# Binding a charged, loop-rich site on a DUF2000 protein

How does a small helical protein hold on to a surface where positive charges, hydrophobic side chains and exposed backbone lie side by side? Each calls for different chemistry, and any polar group taken out of water needs a new partner. That was the problem posed by this site on a bacterial DUF2000 domain-containing protein.

The target sequence was: MTAADTRIAIVIDPALPAGLLANTIAGIAIGLGSARPALGAVALTDAAGRRTATITNLPVPVLQAPAEVIRGLLLKALPAPEEAVVVPFPAFARSLHVFADYVAAFPDRDLGTESIDGVGLVGPGKWVRSLTGSLKLLR

The starting minibinder, 79 residues long, was: GASYRRHFDGATDEEMEQMLRRVVAELPEDSEENRAMKALAREALAKGPAGYDAFFERADELDLDDAMEFAMVAYQYLP

Every structure and binding outcome described here was computed rather than measured.

In the starting model, the binder's first helix lay against the target's tail, from G133 to L137, and its second reached the target's terminal R139. Its fifth helix ran from target R7 and R129, across P59 to V62, and back to the tail. A script chose the substitutions, making each design from the best so far, which we will call the template.

## The target's tail and arginines

The first design, H7→Y + Y75→V + Q76→Y, made the modelled interaction much weaker. No reliable pose emerged, so we can only ask what was given up. Binder H7 had hydrogen-bonded to the backbone of target L135, and binder Q76 to that of V62 and L138, while binder Y75 lay against L137 and R139. Disturbing any of these could have been costly.

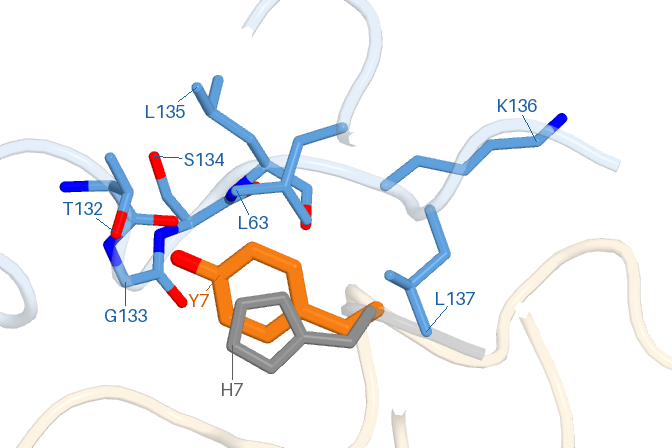
H7→Y is overlaid on the earlier pose near target G133, L135 and L137, with the old side chain gray, the new one orange and target residues blue. Throughout, dashed lines are the polar contacts of just the one model drawn; the text follows the consensus of the predictions, so the two can differ.

R6→D + E15→Q + D65→K was predicted to destabilize the complex severely, leaving the binder's position uncertain. Binder E15 and D65 had formed salt bridges with target R139 and R129, and binder R6 had touched S134. Neutralizing one acid and reversing the other plausibly suited those arginines poorly.

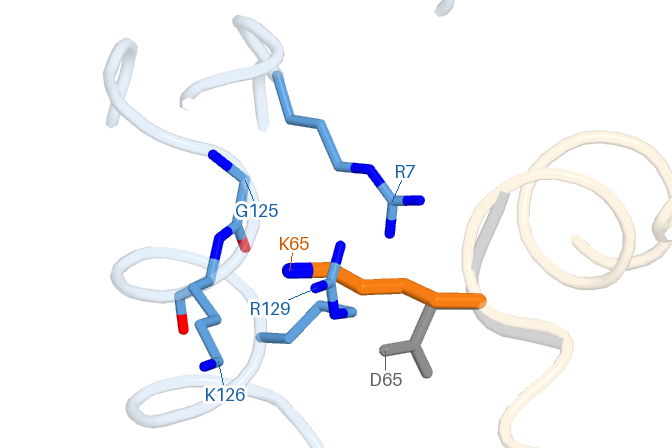
D65→K is superimposed on the earlier pose beside target R7, K126 and R129.

With H7→K + A50→G + E69→D, the predicted effect was negative. The lysine reached target L63 and kept the backbone pairing with L137, but lost histidine's hydrogen bond to L135. Binder D69 still bridged to target R7, while position 50 had no lasting contact. The lost bond or a helix loosened by glycine might have been responsible.

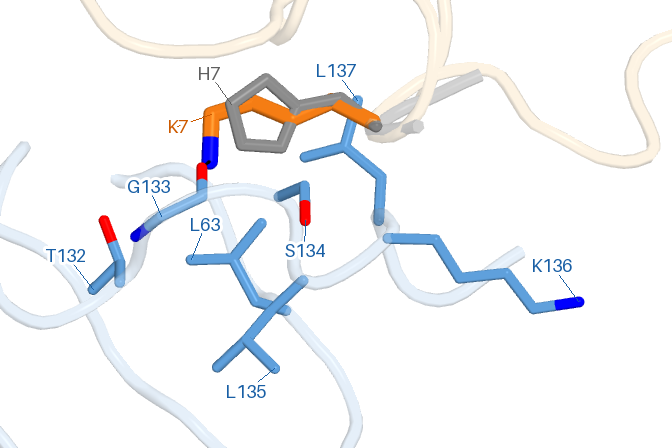
H7→K is shown among target L63, L135 and L137.

L78→I left the modelled interaction essentially unchanged. Isoleucine rested against target R139 and preserved its backbone hydrogen bond there, but the backbone bonds from binder P79 to R139 and from binder D65 to target R7 disappeared. Gains and losses perhaps cancelled, and leucine stayed.

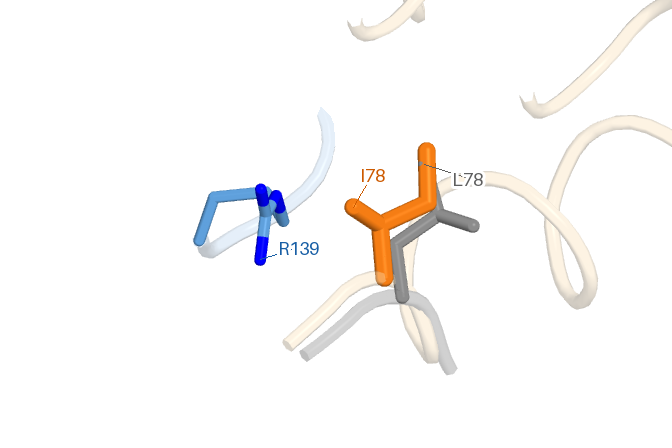
L78→I appears beside target R139.

## The backbone at target V62 and L138

For R6→Q + Q76→I + P79→Y, the predicted effect was strongly negative, with no dependable pose. Isoleucine's side chain could not replace the hydrogen bonds from binder Q76 to target V62 and L138. That was a likely cost, though the accompanying substitutions may have contributed.

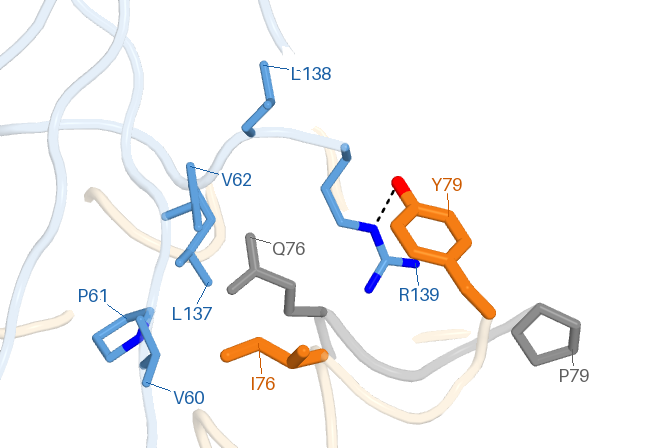
Q76→I + P79→Y is shown with target V62, L138 and R139.

Q76→N made the modelled interaction stronger. Asparagine, shorter by one methylene, kept the amide and its hydrogen bonds to the backbone of target V62 and L138. New packing appeared elsewhere: binder F8, E15 and V73 settled against target L137, R139 and P59, respectively. The shorter reach may have drawn the surfaces together. This design became the template.

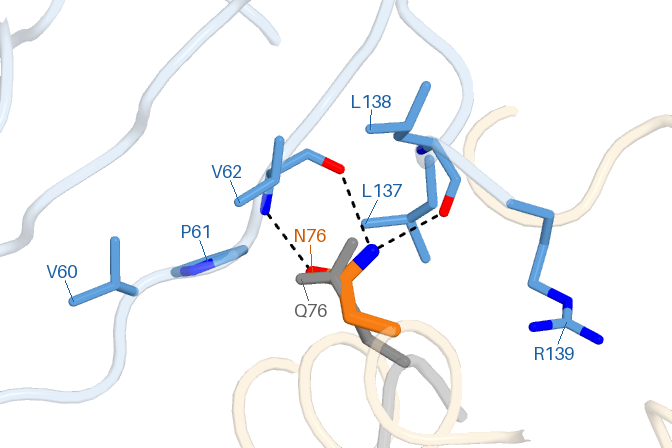
Q76→N is seen near target V62 and L138.

## The first helix and its surroundings

H7→F + E17→R + E69→D was predicted to destabilize the complex greatly, and the binder could not be placed with confidence. Phenylalanine lacked histidine's means of bonding to target L135, and aspartate shortened the acid facing target R7. Binder E17 had made no persistent contact. This design alone could not apportion the blame.

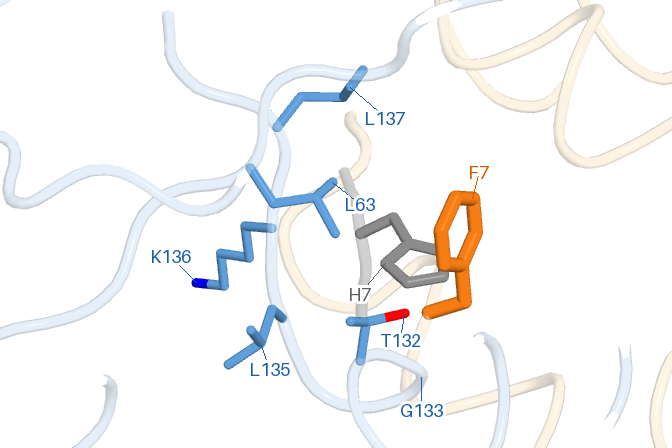
H7→F is drawn with target L63, G133, L135 and L137.

The modelled interaction became far weaker with F8→L + E15→Y + P79→W, which yielded no trustworthy pose. The substitutions removed a ring from target L137, took an acidic partner from target R139 and added bulk beside that arginine. Any of these might have mattered.

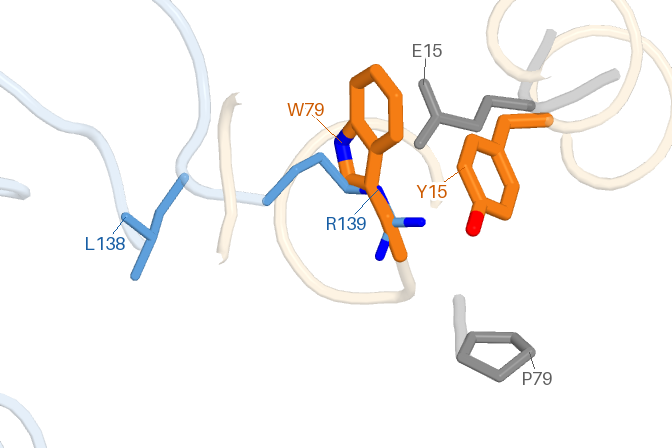
E15→Y + P79→W is laid onto the earlier pose beside target L138 and R139.

E32→D was predicted to be roughly neutral and was not kept. Neither acid, on the binder's third helix, made sustained contact with the target, which probably explained the indifference.

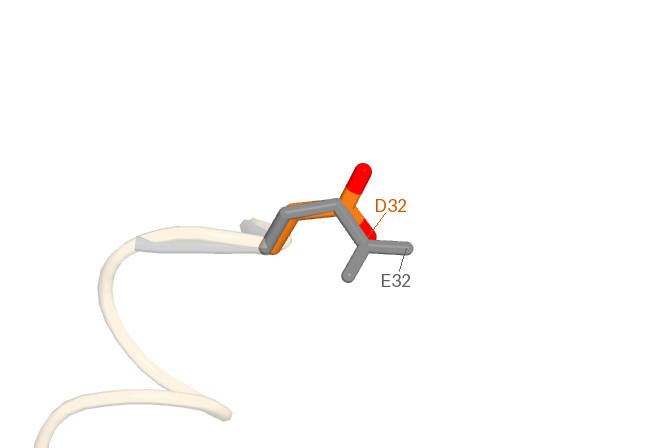
E32→D is shown with no target residue near enough to draw.

Y4→F made little difference to the modelled interaction. Tyrosine had lacked a steady partner, whereas phenylalanine lay against target R129, which also gained a salt bridge from binder D63. The extra contacts brought no clear benefit, and the template stood.

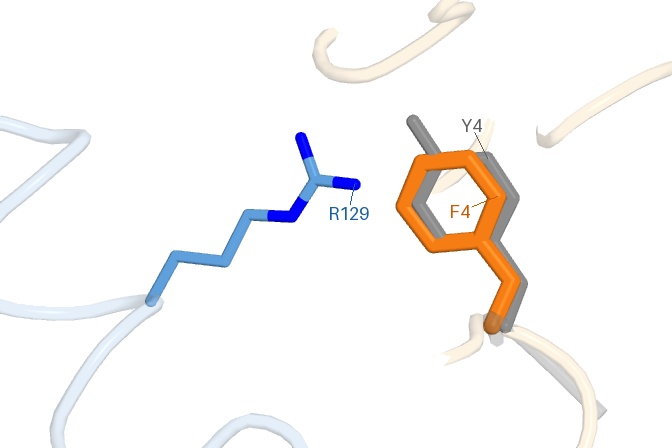
Y4→F appears next to target R129.

H7→F by itself had a large negative predicted effect, and no convincing pose was found. In this template, the binder apparently depended on something histidine supplied, perhaps its hydrogen bond to the backbone of target L135.

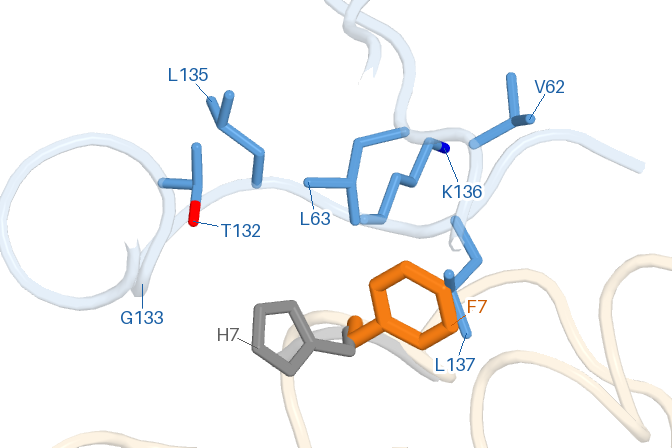
H7→F is overlaid on the earlier pose among target L63, L135 and L137.

S3→P + Y4→F + H7→F was predicted to stabilize the complex. Binder F7 gave up the bond to target L135, but retained the contact with G133 and the backbone pairing with L137, and extended its packing to L63 and R129. Target R129 also met the ring of binder F4 and the backbone of binder A2. Meanwhile, binder R6 left target S134, and binder D65 kept only its salt bridge.

Why had the same phenylalanine fared so differently? Binder P3 only grazed the target, so proline may have acted by shaping the start of the helix and positioning the rings. It was never tried alone, however, nor were the two rings tried together without it. The credit belonged to the combination, which became the template.

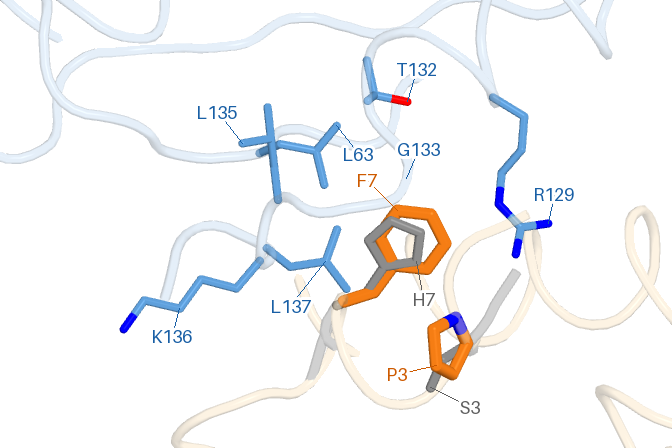
S3→P + H7→F is shown with target L63, R129, G133 and L137.

F7→T + D66→R + P79→N weakened the modelled interaction sharply. Threonine hydrogen-bonded to target R129 but lost the ring's contacts with L63 and G133. Binder R66 put a positive charge near target R7, where a salt bridge had been, and binder N79 scarcely reached R139. Binder D65 also lost its bridge to R129. Poorer packing and charge matching probably both contributed.

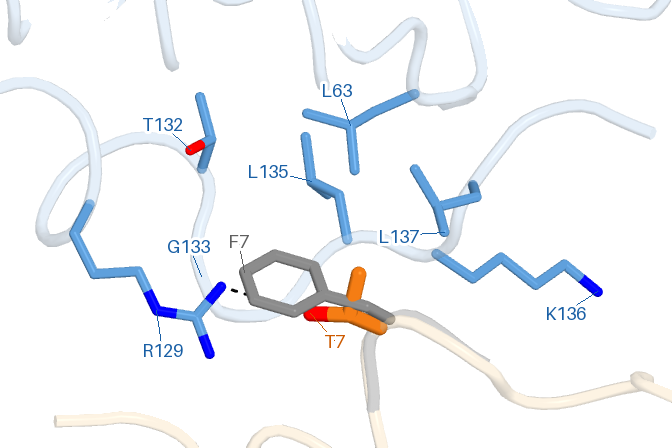
F7→T is seen among target L63, R129 and L137.

The predicted effect of F7→H + Y75→F + N76→Q was heavily negative. Histidine regained its bond to target L135 but relinquished L63 and R129. Binder F75 and Q76 kept their predecessors' partners, yet the packing of binder E15 on R139 and binder V73 on P59 vanished. Reversing two adopted substitutions seemed the likely cause, although a role for tyrosine's hydroxyl could not be excluded.

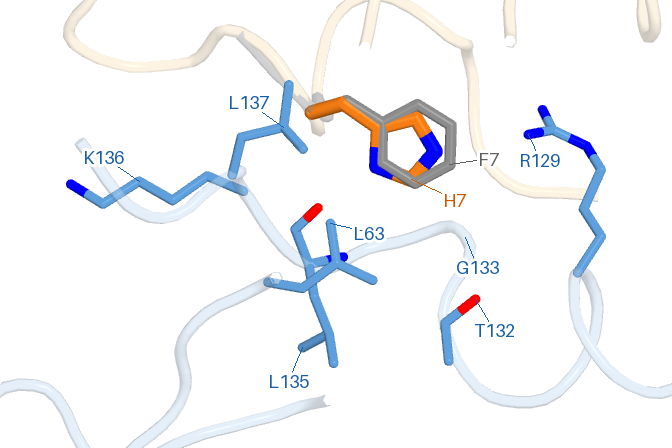
F7→H is drawn beside target L63, R129, L135 and L137.

## The binder's acids and the hydrophobic patch

E69→D left the predicted stability of the complex about where it was. The shorter acid kept target R7 and P59 and added a salt bridge to R129, while binder D65 gained backbone bonds to both arginines. Binder A2 and F4 lost their hold on R129, however, suggesting an even trade. Glutamate was retained.

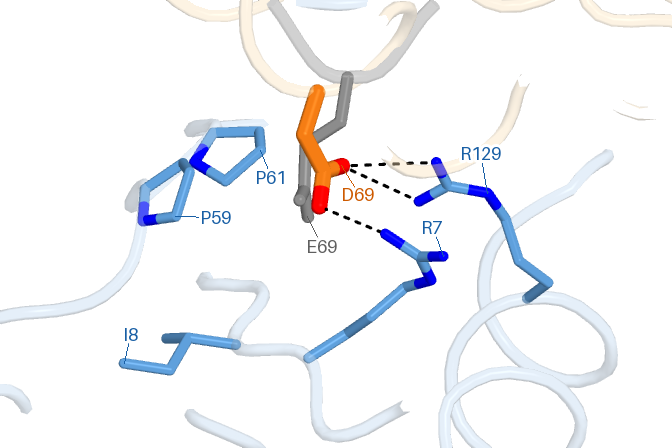
E69→D appears with target R7, P59 and R129.

With E69→F + M72→I + V73→Y, the modelled interaction grew much weaker and the pose became uncertain. These fifth-helix positions had covered target P59, P61 and L137 and supplied a salt bridge to target R7. The charge was now gone, and the rings and branched side chain may have fitted poorly over the prolines.

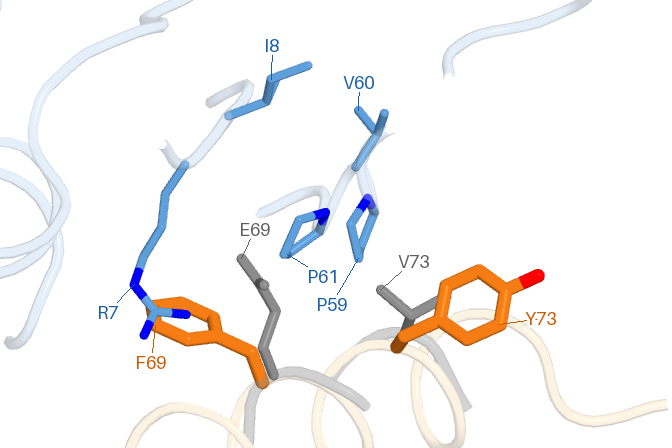
E69→F + V73→Y is superimposed on the earlier pose near target R7, P59 and P61.

E17→R was predicted to destabilize the complex drastically, with no reliable placement of the binder. This second-helix glutamate had no steady target partner, so contacts did not explain the result. Added positive charge facing a basic site, or a disturbed binder fold, remained possibilities.

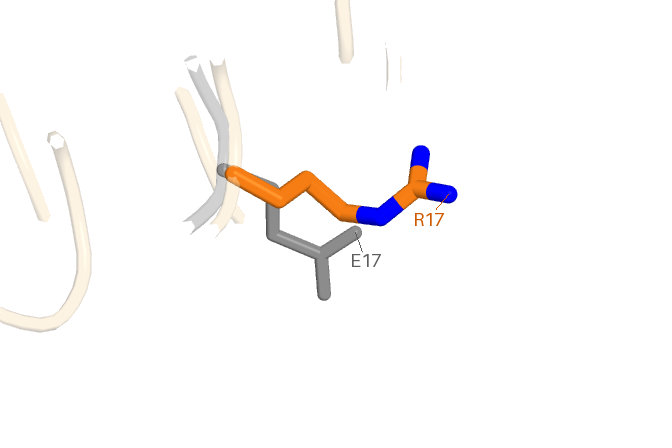
E17→R is laid onto the earlier pose, with no target residue close enough to show.

F8→W had a strongly negative predicted effect. Both rings lay against target L137, and binder E69 even gained packing against target R7, so the contacts offered no explanation. The larger indole may have strained the binder's own packing.

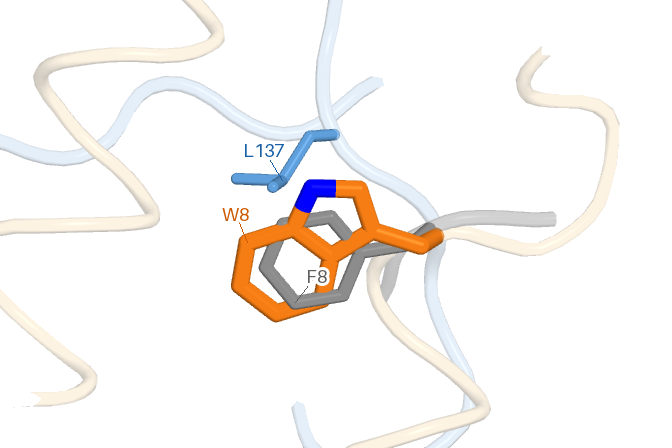
F8→W is shown beside target L137.

## The interface as a whole

The best design carried S3→P + Y4→F + H7→F + Q76→N, and its modelled interaction was far stronger than the starting binder's, with a confidently predicted interface.

Its sequence was: GAPFRRFFDGATDEEMEQMLRRVVAELPEDSEENRAMKALAREALAKGPAGYDAFFERADELDLDDAMEFAMVAYNYLP

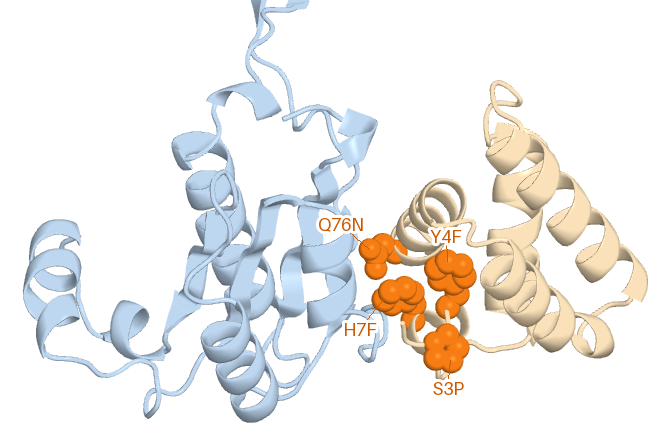
The whole final complex shows the target in pale blue, the binder in pale orange and the side chains changed from the start as orange spheres.

So what did this target want? The predictions favored a short amide at binder position 76, bonding to the backbone of target V62 and L138. At binder position 7 they favored phenylalanine against target L63, R129, G133 and L137, but only in the company of binder P3 and F4. Without that pair, histidine fared better.

Around these positions, the favored design kept binder F8, M72, V73 and Y75 as hydrophobic cover for target L137, P59 and P61. It also met the arginines with acids: binder E15 for target R139, binder D65 for target R129, and binder D66 and E69 for target R7, with aspartate serving about equally at 69.

The predictions argued against tryptophan at binder position 8 and arginine at 17. Less directly, because those substitutions came in groups, they also argued against removing the interface acids or replacing the amide at 76 with a hydrophobic or aromatic side chain.